Side-chain swaps in an antibody Fv against a bacterial glutaredoxin domain-containing protein

The target was a bacterial glutaredoxin domain-containing protein: MDLYIKPECPWCIAVVAWLKKNGYRYREHDVIADQNRFDEMVEMTGQSFAPSMRLQVEGSVDKILSDFGVEELVDFIEEVGLEADDI

The starting antibody Fv, numbered sequentially along each chain, was: VH: EVQLVESGGGLVQPGGSLRLSCAASGFKFKWKIMNWVRQAPGKGLEWVGEIKSKKMGYTTHYAESVKGRFTISRDDSKNSLYLQMNSLKTEDTAVYYCARSHTGAGLIDLGEPNTDPWGQGTTVTVSS VL: DIVMTQTPLSLSVTPGQPASISCKSSQSLLDDYGNTYLNWVLQKPGQSPQRLIYEASLRDSGVPDRFSGSGSGTDFTLKISRVEAEDVGVYYCMQDYDGWTFGQGTKLEIK

This is the structural model for those sequences.
């Protein structure tokens, strides 16, 4: 799981807190500090709002969730069946 | 395919009431901020109001011209947006569109393109 | 309320020539997180509005690359590099920073 964040964004803060509390591992990309990660997020999602994430799935196309909060994250995790300790 | 379909327009007398509906399909309606926009005959586009998503507390905001008379609501279980219009005036005569905001969560690999679809509109005529 | 001011309000262009539309907002459309809340919307004759540009410079899916948006803060521009007959209609800038506000519209015609 690659997570693209703006560190002071309230939805980013809430999502990071939720992922840590629930045992999900992820690589964090600060798009404010790193222009390359910002450009990557825009190319990947077609938009510049954070948080956004990419989940690599073996034998399938990557799944991309854009401009989300905790509620959308929970819905997405349930829909794709992602368990804690998976990335 | 993303679709928005407005309905409930018609002819109503000044002071009357009317309720518009917008049926949404092809996207995660519950994740999106939804708007009403109107266009009077021969005039430009005018924003009517918005209703935020569940994660933003379902809050509503209205243009001053309709505040206190119009109420926006949504039913996420039915993928539906509503506009309750009370105390209608002749100035409220317009085509009414529902539209989703650009902002809100999306699933890219599930066929949610970066588009902002508008419905076909429904016509409200307020006349004696 | 955020006021959006478009210039010109009417534009007559020879096919194949460039066109440019200016939009100014009464306050900055840039938030604390680097997001810009400026959109361009086209309404072709007899049709519903359609979004062309969002976040000042990003094109909607299927919008030709002859359309480009630029600007930041309060000053924004829509450019059409080569106007075609299908581009006729009314162009609106729209802010979505705080509610929505449309500019007055710019009617594009072919001369």
């Amino acid at each position: 799981m690659d997570l693209y964040i703006k560190p002071e964004c309230p939805w980013c803060i809430a999502v990071v807190a939720w992922l840590k509390k629930n045992g999900y591992r992820y690589r964090e990309h600060d798009v404010i500090a790193d222009q390359n990660r910002f450009d990557e997020m825009v190319e990947m999602t077609g938009q510049s709002f954070a948080p956004s994430m990419r989940l690599q799935v073996e034998g399938s196309v990557d799944k991309i969730l854009s401009d989300f909060g905790v509620e959308e994250l929970v819905d997405f995790i349930e829909e794709v069946g992602l368990e804690a300790d998976d990335i | 395919e993303v679709q928005l379909v407005e309905s409930g327009g018609g002819l109503v007398q000044p002071g009357g009431s009317l309720r518009l509906s917008c049926a949404a399909s092809g996207f995660k309606f519950k994740w999106k901020i939804m708007n009403w926009v109107r266009q009077a005959p021969g005039k430009g586009l005018e924003w009517v109001g918005e209703i935020k998503s569940k994660k933003m507390g379902y809050t509503t905001h209205y243009a001053e011209s309709v505040k206190g008379r119009f109420t926006i609501s949504r039913d996420d279980s039915k993928n539906s947006l509503y506009l309750q219009m009370n105390s209608l005036k002749t100035e409220d005569t317009a085509v009414y569109y529902c539209a989703r905001s650009h902002t809100g969560a999306g699933l890219i690999d599930l066929g949610e393109p970066n588009t902002d679809p508008w419905g076909q509109g429904t016509t409200v005529t307020v006349s004696s | 309320d955020i006021v959006m001011t478009q210039t010109p309000l009417s534009l007559s262009v020879t096919p194949g020539q460039p066109a440019s539309i200016s939009c100014k907002s009464s306050q900055s459309l840039l938030d604390d997180y680097g997001n810009t809340y400026l959109n361009w919307v086209l309404q072709k004759p007899g049709q519903s509005p359609q979004r062309l540009i969002y976040e000042a410079s990003l094109r909607d899916s299927g919008v030709p690359d002859r359309f480009s948006g630029s600007g930041s803060g309060t000053d924004f521009t829509l450019k059409i590099s080569r106007v075609e007959a299908e581009d006729v209609g009314v162009y609106y800038c729209m802010q979505d920073y705080d509610g929505w506000t449309f500019g007055q519209g710019t009617k594009l015609e072919i001369k």

All structures and shifts in binding came from computation, and none was checked by experiment.

The first mutant carried heavy-chain p.Trp31Tyr in CDR-H1, and predicted binding was essentially unchanged. The tryptophan had rested against target Leu65 and Glu72 and formed a hydrogen bond with Asp75. Tyrosine kept only the Glu72 contact, so a smaller aromatic ring apparently sufficed in this setting. The starting sequence remained the working design.

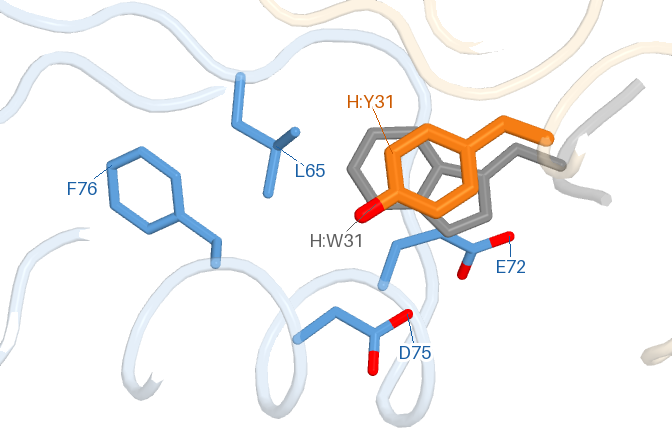
Heavy-chain p.Trp31Tyr, with the old side chain in gray, the new one in orange, and target Leu65, Glu72, Asp75 and Phe76 in blue. The close-ups each come from a single predicted structure, whose polar contacts are dashed; the description keeps to bonds found in a majority of the models.

With heavy-chain p.Trp31Arg at the same position, computed binding went down sharply. Arginine might have seemed a natural partner for target Glu72 and Asp75, but the complex could not be modelled reliably. A flexible, charged side chain was probably a poor substitute for a broad ring, and tryptophan stayed.

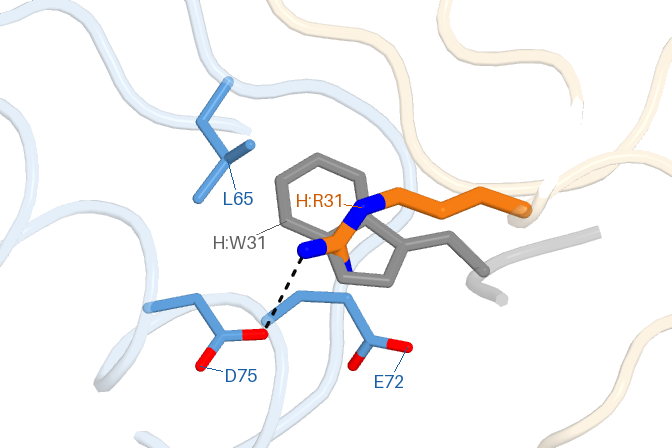
Heavy-chain p.Trp31Arg, shown with target Leu65, Glu72 and Asp75.

In CDR-L1, light-chain p.Tyr33Trp came out level with the working design in the prediction. Both residues hydrogen-bonded through their backbone to target Lys6 and lay against Cys9 and Pro10. Tryptophan exchanged packing on target Glu8 for a hydrogen bond to that residue's backbone, seemingly an even trade. The swap was not kept.

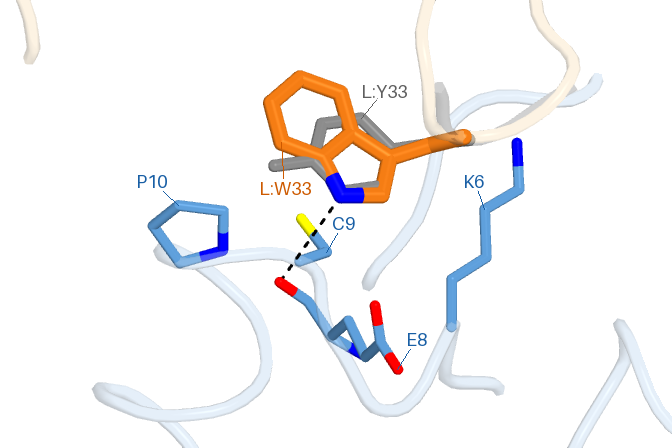
Light-chain p.Tyr33Trp beside target Lys6, Glu8, Cys9 and Pro10.

Heavy-chain p.Gly106Lys, in CDR-H3, was predicted to boost binding. Glycine had made two hydrogen bonds with target Ser66, of which lysine retained the one between backbones. Elsewhere, heavy-chain Trp31 gained packing against target Asp75, while heavy-chain Lys55 lost touch with target Trp11. These contacts did not clearly explain the gain, although an added positive charge may have suited the acidic target. This mutant became the working design.

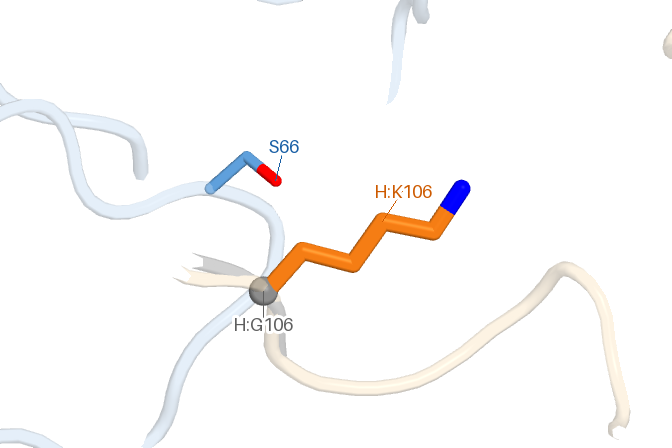
Heavy-chain p.Gly106Lys next to target Ser66.

On that background, light-chain p.Tyr33Phe left computed binding about where it had been. Phenylalanine preserved the backbone bond to target Lys6 and the packing on Glu8, Cys9 and Pro10. It lacked a contact that tyrosine now made with target Trp11, while heavy-chain Leu107 picked up one with target Leu65. The hydroxyl group appeared dispensable, but tyrosine was retained.

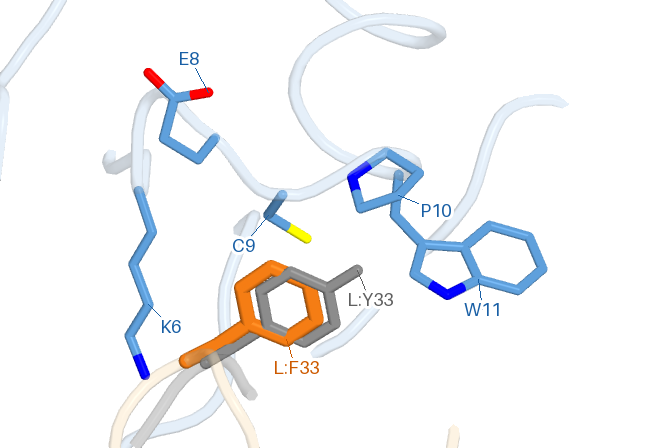
Light-chain p.Tyr33Phe with target Lys6, Glu8, Cys9, Pro10 and Trp11.

Heavy-chain p.Trp31Tyr was then tried in the presence of heavy-chain Lys106, and the modelled interaction got weaker. Tyrosine again touched only target Glu72, giving up Leu65 and both the packing and the hydrogen bond at Asp75. Contact with target Glu71 passed from heavy-chain Lys55 to Lys54. Tryptophan's fuller reach may have counted for more in this background, and the swap was dropped.

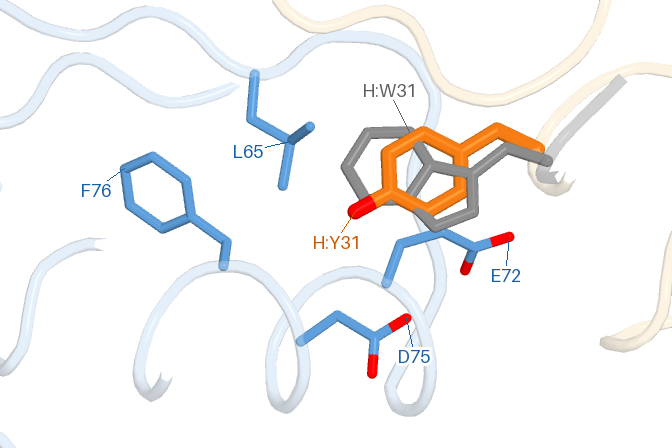
Heavy-chain p.Trp31Tyr among target Leu65, Glu72, Asp75 and Phe76.

The CDR-H3 mutant heavy-chain p.Asn114Arg came out ahead in the prediction. Asparagine had hydrogen-bonded to the backbone of target Gly46, whereas the longer arginine reached the backbones of Met44 and Thr45 and lay along Thr45 and Gly46. In the same loop, heavy-chain Asp109 regained a salt bridge with target Lys63, and heavy-chain Leu110 gained packing and a backbone bond with target Asp62. The benefit may therefore have come from a better-seated loop as much as from arginine's own bonds. The swap was carried forward.

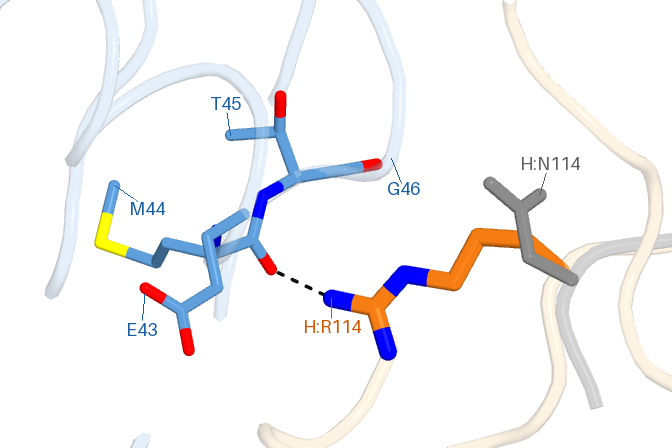
Heavy-chain p.Asn114Arg beside target Glu43, Met44, Thr45 and Gly46.

Heavy-chain p.Trp31Asp was predicted to diminish binding greatly. No dependable bound structure emerged to compare with tryptophan's hold on target Leu65, Glu72 and Asp75. Aspartate presumably combined two liabilities, removing the ring and placing a negative charge near two target carboxylates. The working design stood.

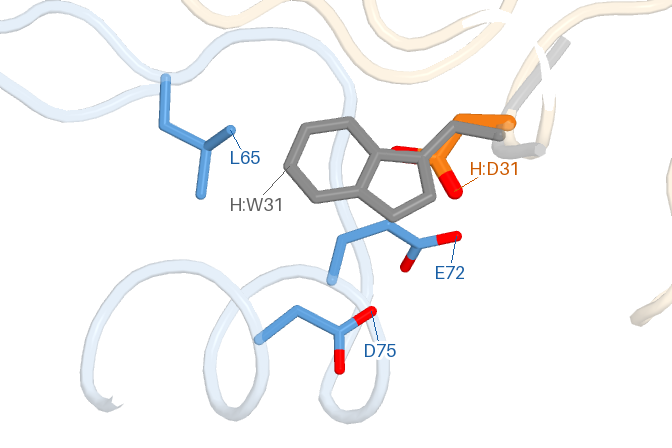
Heavy-chain p.Trp31Asp, shown with target Leu65, Glu72 and Asp75.

The next mutant combined heavy-chain p.His102Ala, p.Leu107Ile and p.Leu110Trp, all in CDR-H3, with light-chain p.Tyr33Arg, and predicted binding was much reduced. Heavy-chain His102 had only grazed target Gln47 and Phe49, and alanine grazed Gln47 alone. Isoleucine kept leucine's contact with target Phe76. Tryptophan at heavy-chain position 110 preserved the contacts with target Met44, Asp62 and Ile64 and extended to Glu43 and Arg54, while heavy-chain Ile108 gained target Thr45.

Light-chain Arg33 still met target Lys6 and Trp11 and formed a salt bridge with Asp67, but it left Cys9 and Pro10. Light-chain Asn35 also lost its hydrogen bond to target Lys6. New contacts evidently did not guarantee a better fit, though no single swap could be blamed. None was kept.

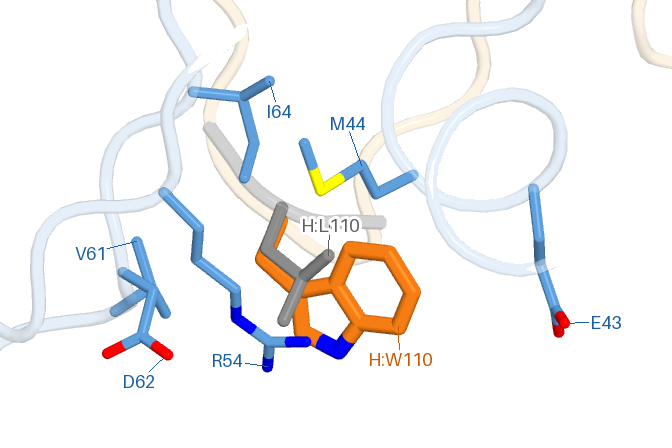
Heavy-chain p.Leu110Trp with target Glu43, Met44, Arg54, Val61, Asp62 and Ile64.

Another mutant joined heavy-chain p.Ile33Ser in CDR-H1, p.Met56Asp in CDR-H2 and p.Arg114Ile in CDR-H3 with light-chain p.Gly99Leu in CDR-L3, and computed binding went up. Isoleucine gave up arginine's contacts with target Met44 and Thr45, keeping only the packing on Gly46. The other three positions had no consistent contact with the target before or after. The contacts thus offered no explanation, and the credit belonged to the set as a whole. All four swaps entered the working design.

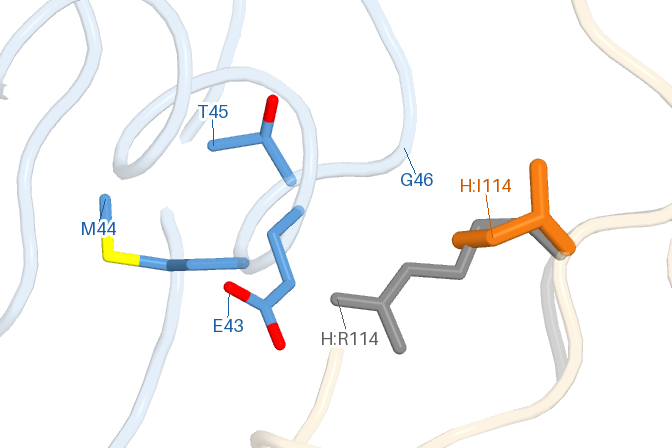
Heavy-chain p.Arg114Ile beside target Glu43, Met44, Thr45 and Gly46.

In this new setting, heavy-chain p.Trp31Tyr left the modelled interaction about as strong as before. Tyrosine once more kept target Glu72 and lost Leu65 and Asp75, and light-chain Tyr54 lost its packing on target Gln47. Since the same losses at heavy-chain position 31 had accompanied different outcomes, their cost seemed to depend on the rest of the binder. Tryptophan remained.

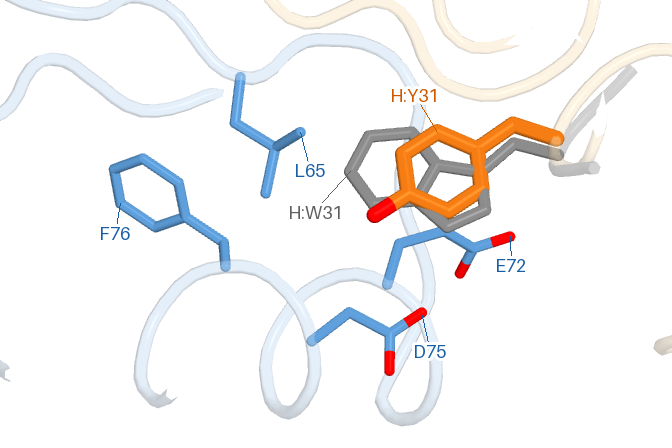
Heavy-chain p.Trp31Tyr near target Leu65, Glu72, Asp75 and Phe76.

For heavy-chain p.Lys55Thr in CDR-H2, predicted binding was about the same. Lysine had lain against target Glu72 and formed a salt bridge with it, while threonine touched and hydrogen-bonded to neighbouring Glu71. One polar contact on this helix could apparently replace another. The swap was not adopted.

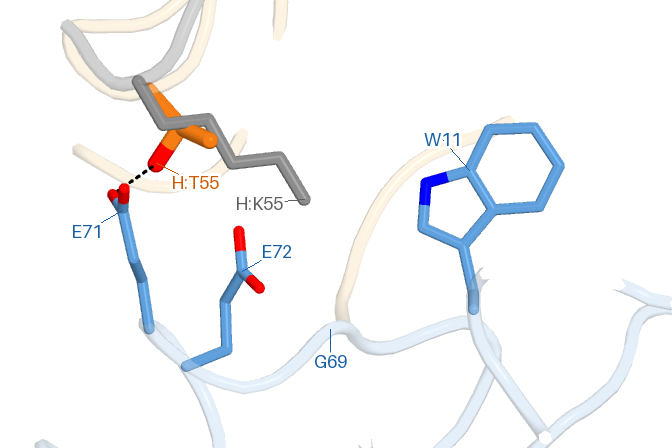
Heavy-chain p.Lys55Thr with target Trp11, Gly69, Glu71 and Glu72.

Heavy-chain p.Ala105Ser, in CDR-H3, came out behind in the prediction. Alanine had paired its backbone with that of target Asp67 and nestled against Phe68 and Glu72. Serine bonded to the Asp67 backbone through its side chain instead, and kept Glu72 but lost Phe68. Packing also lapsed between heavy-chain Trp31 and target Asp75, heavy-chain Lys55 and target Glu72, and light-chain Glu55 and target Gln47. The hydroxyl probably unsettled a snug site suited to a methyl group, and alanine stayed.

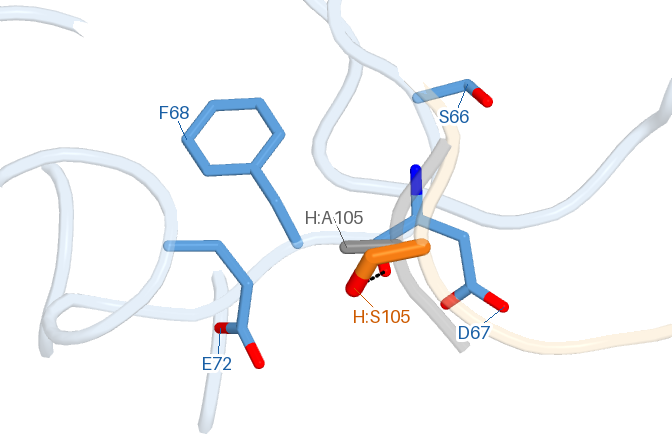
Heavy-chain p.Ala105Ser among target Ser66, Asp67, Phe68 and Glu72.

With heavy-chain p.Leu110Pro, computed binding went down. Leucine had packed against target Met44, Asp62 and Ile64 and shared a backbone hydrogen bond with Asp62, which proline merely brushed. Heavy-chain Asp109 lost target Val61, although heavy-chain Ile108 gained target Thr45. Proline's short reach, constrained backbone and missing amide hydrogen plausibly loosened this part of the loop. Leucine was retained.

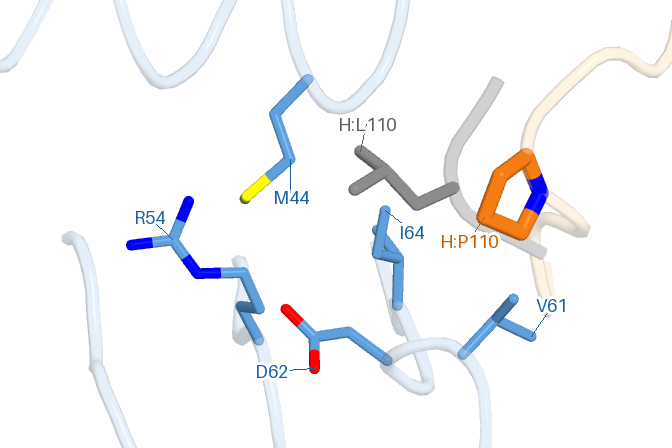
Heavy-chain p.Leu110Pro with target Met44, Arg54, Val61, Asp62 and Ile64.

Light-chain p.Glu55Arg reversed a charge in CDR-L2, and the modelled interaction got far weaker. Glutamate had rested on target Gln47 and Phe49 and hydrogen-bonded to both the backbone and the side chain of Ser48. Arginine kept only Phe49, probably because its side chain could not accept hydrogen bonds as the carboxylate had. A new bond from light-chain Asn35 to target Ser48 did not compensate, and the swap was set aside.

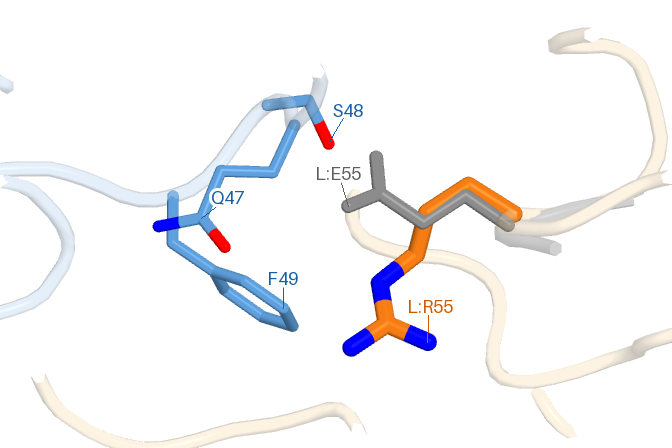
Light-chain p.Glu55Arg beside target Gln47, Ser48 and Phe49.

Heavy-chain p.Gly104Lys, in CDR-H3, was predicted to diminish binding severely. Both residues made the same backbone hydrogen bond to target Asp67, so the contacts did not account for the loss. The loop may have needed glycine's small size or backbone freedom here, and glycine stayed.

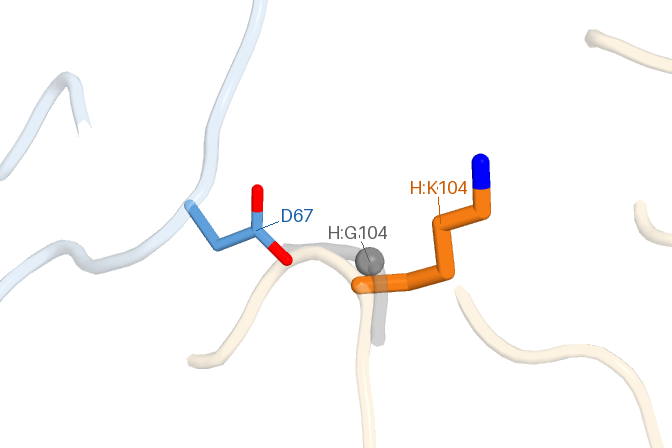
Heavy-chain p.Gly104Lys next to target Asp67.

The best design overall differed from the start by heavy-chain p.Ile33Ser, p.Met56Asp, p.Gly106Lys and p.Asn114Ile, the last by way of arginine, and by light-chain p.Gly99Leu. Its predicted binding was greatly improved over the start, and its interface was modelled with confidence.

Its sequence was: VH: EVQLVESGGGLVQPGGSLRLSCAASGFKFKWKSMNWVRQAPGKGLEWVGEIKSKKDGYTTHYAESVKGRFTISRDDSKNSLYLQMNSLKTEDTAVYYCARSHTGAKLIDLGEPITDPWGQGTTVTVSS VL: DIVMTQTPLSLSVTPGQPASISCKSSQSLLDDYGNTYLNWVLQKPGQSPQRLIYEASLRDSGVPDRFSGSGSGTDFTLKISRVEAEDVGVYYCMQDYDLWTFGQGTKLEIK

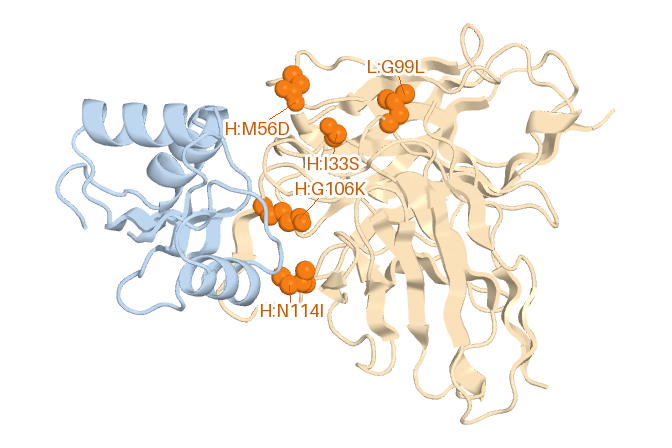
The whole final complex, with the target in pale blue, the binder in pale orange and the side chains that differ from the start as orange spheres.

Taken together, the predictions favored a CDR-H3 that paired its backbone with the target, from heavy-chain Ala105, Lys106, Ile108 and Leu110 to target Asp67, Ser66, Ile64 and Asp62, respectively. Within that loop they preferred glycine to lysine at 104 but the reverse at 106, along with a small nonpolar residue at 105 and leucine over proline at 110. Arginine outperformed asparagine at 114, yet its hydrogen bonds were not essential, since the best design carried isoleucine there alongside three accompanying swaps.

Around this loop, the predictions favored an aromatic ring at heavy-chain position 31, most dependably tryptophan, and a hydrogen-bond acceptor, glutamate, at light-chain position 55 facing target Ser48. Light-chain position 33 accepted tyrosine, phenylalanine or tryptophan against target Cys9 and Pro10, and heavy-chain position 55 took lysine or threonine. Salt bridges from heavy-chain Lys28 and Lys30 to target Glu79 and Asp75, and packing of heavy-chain Thr103 and light-chain Asn35 and Tyr37 on target Phe49, were present at the start and the end but went untested. The changes to avoid, by prediction, were a charged residue at heavy-chain position 31, a charge reversal at light-chain position 55 and, in CDR-H3, a long side chain at 104, a hydroxyl at 105 or proline at 110.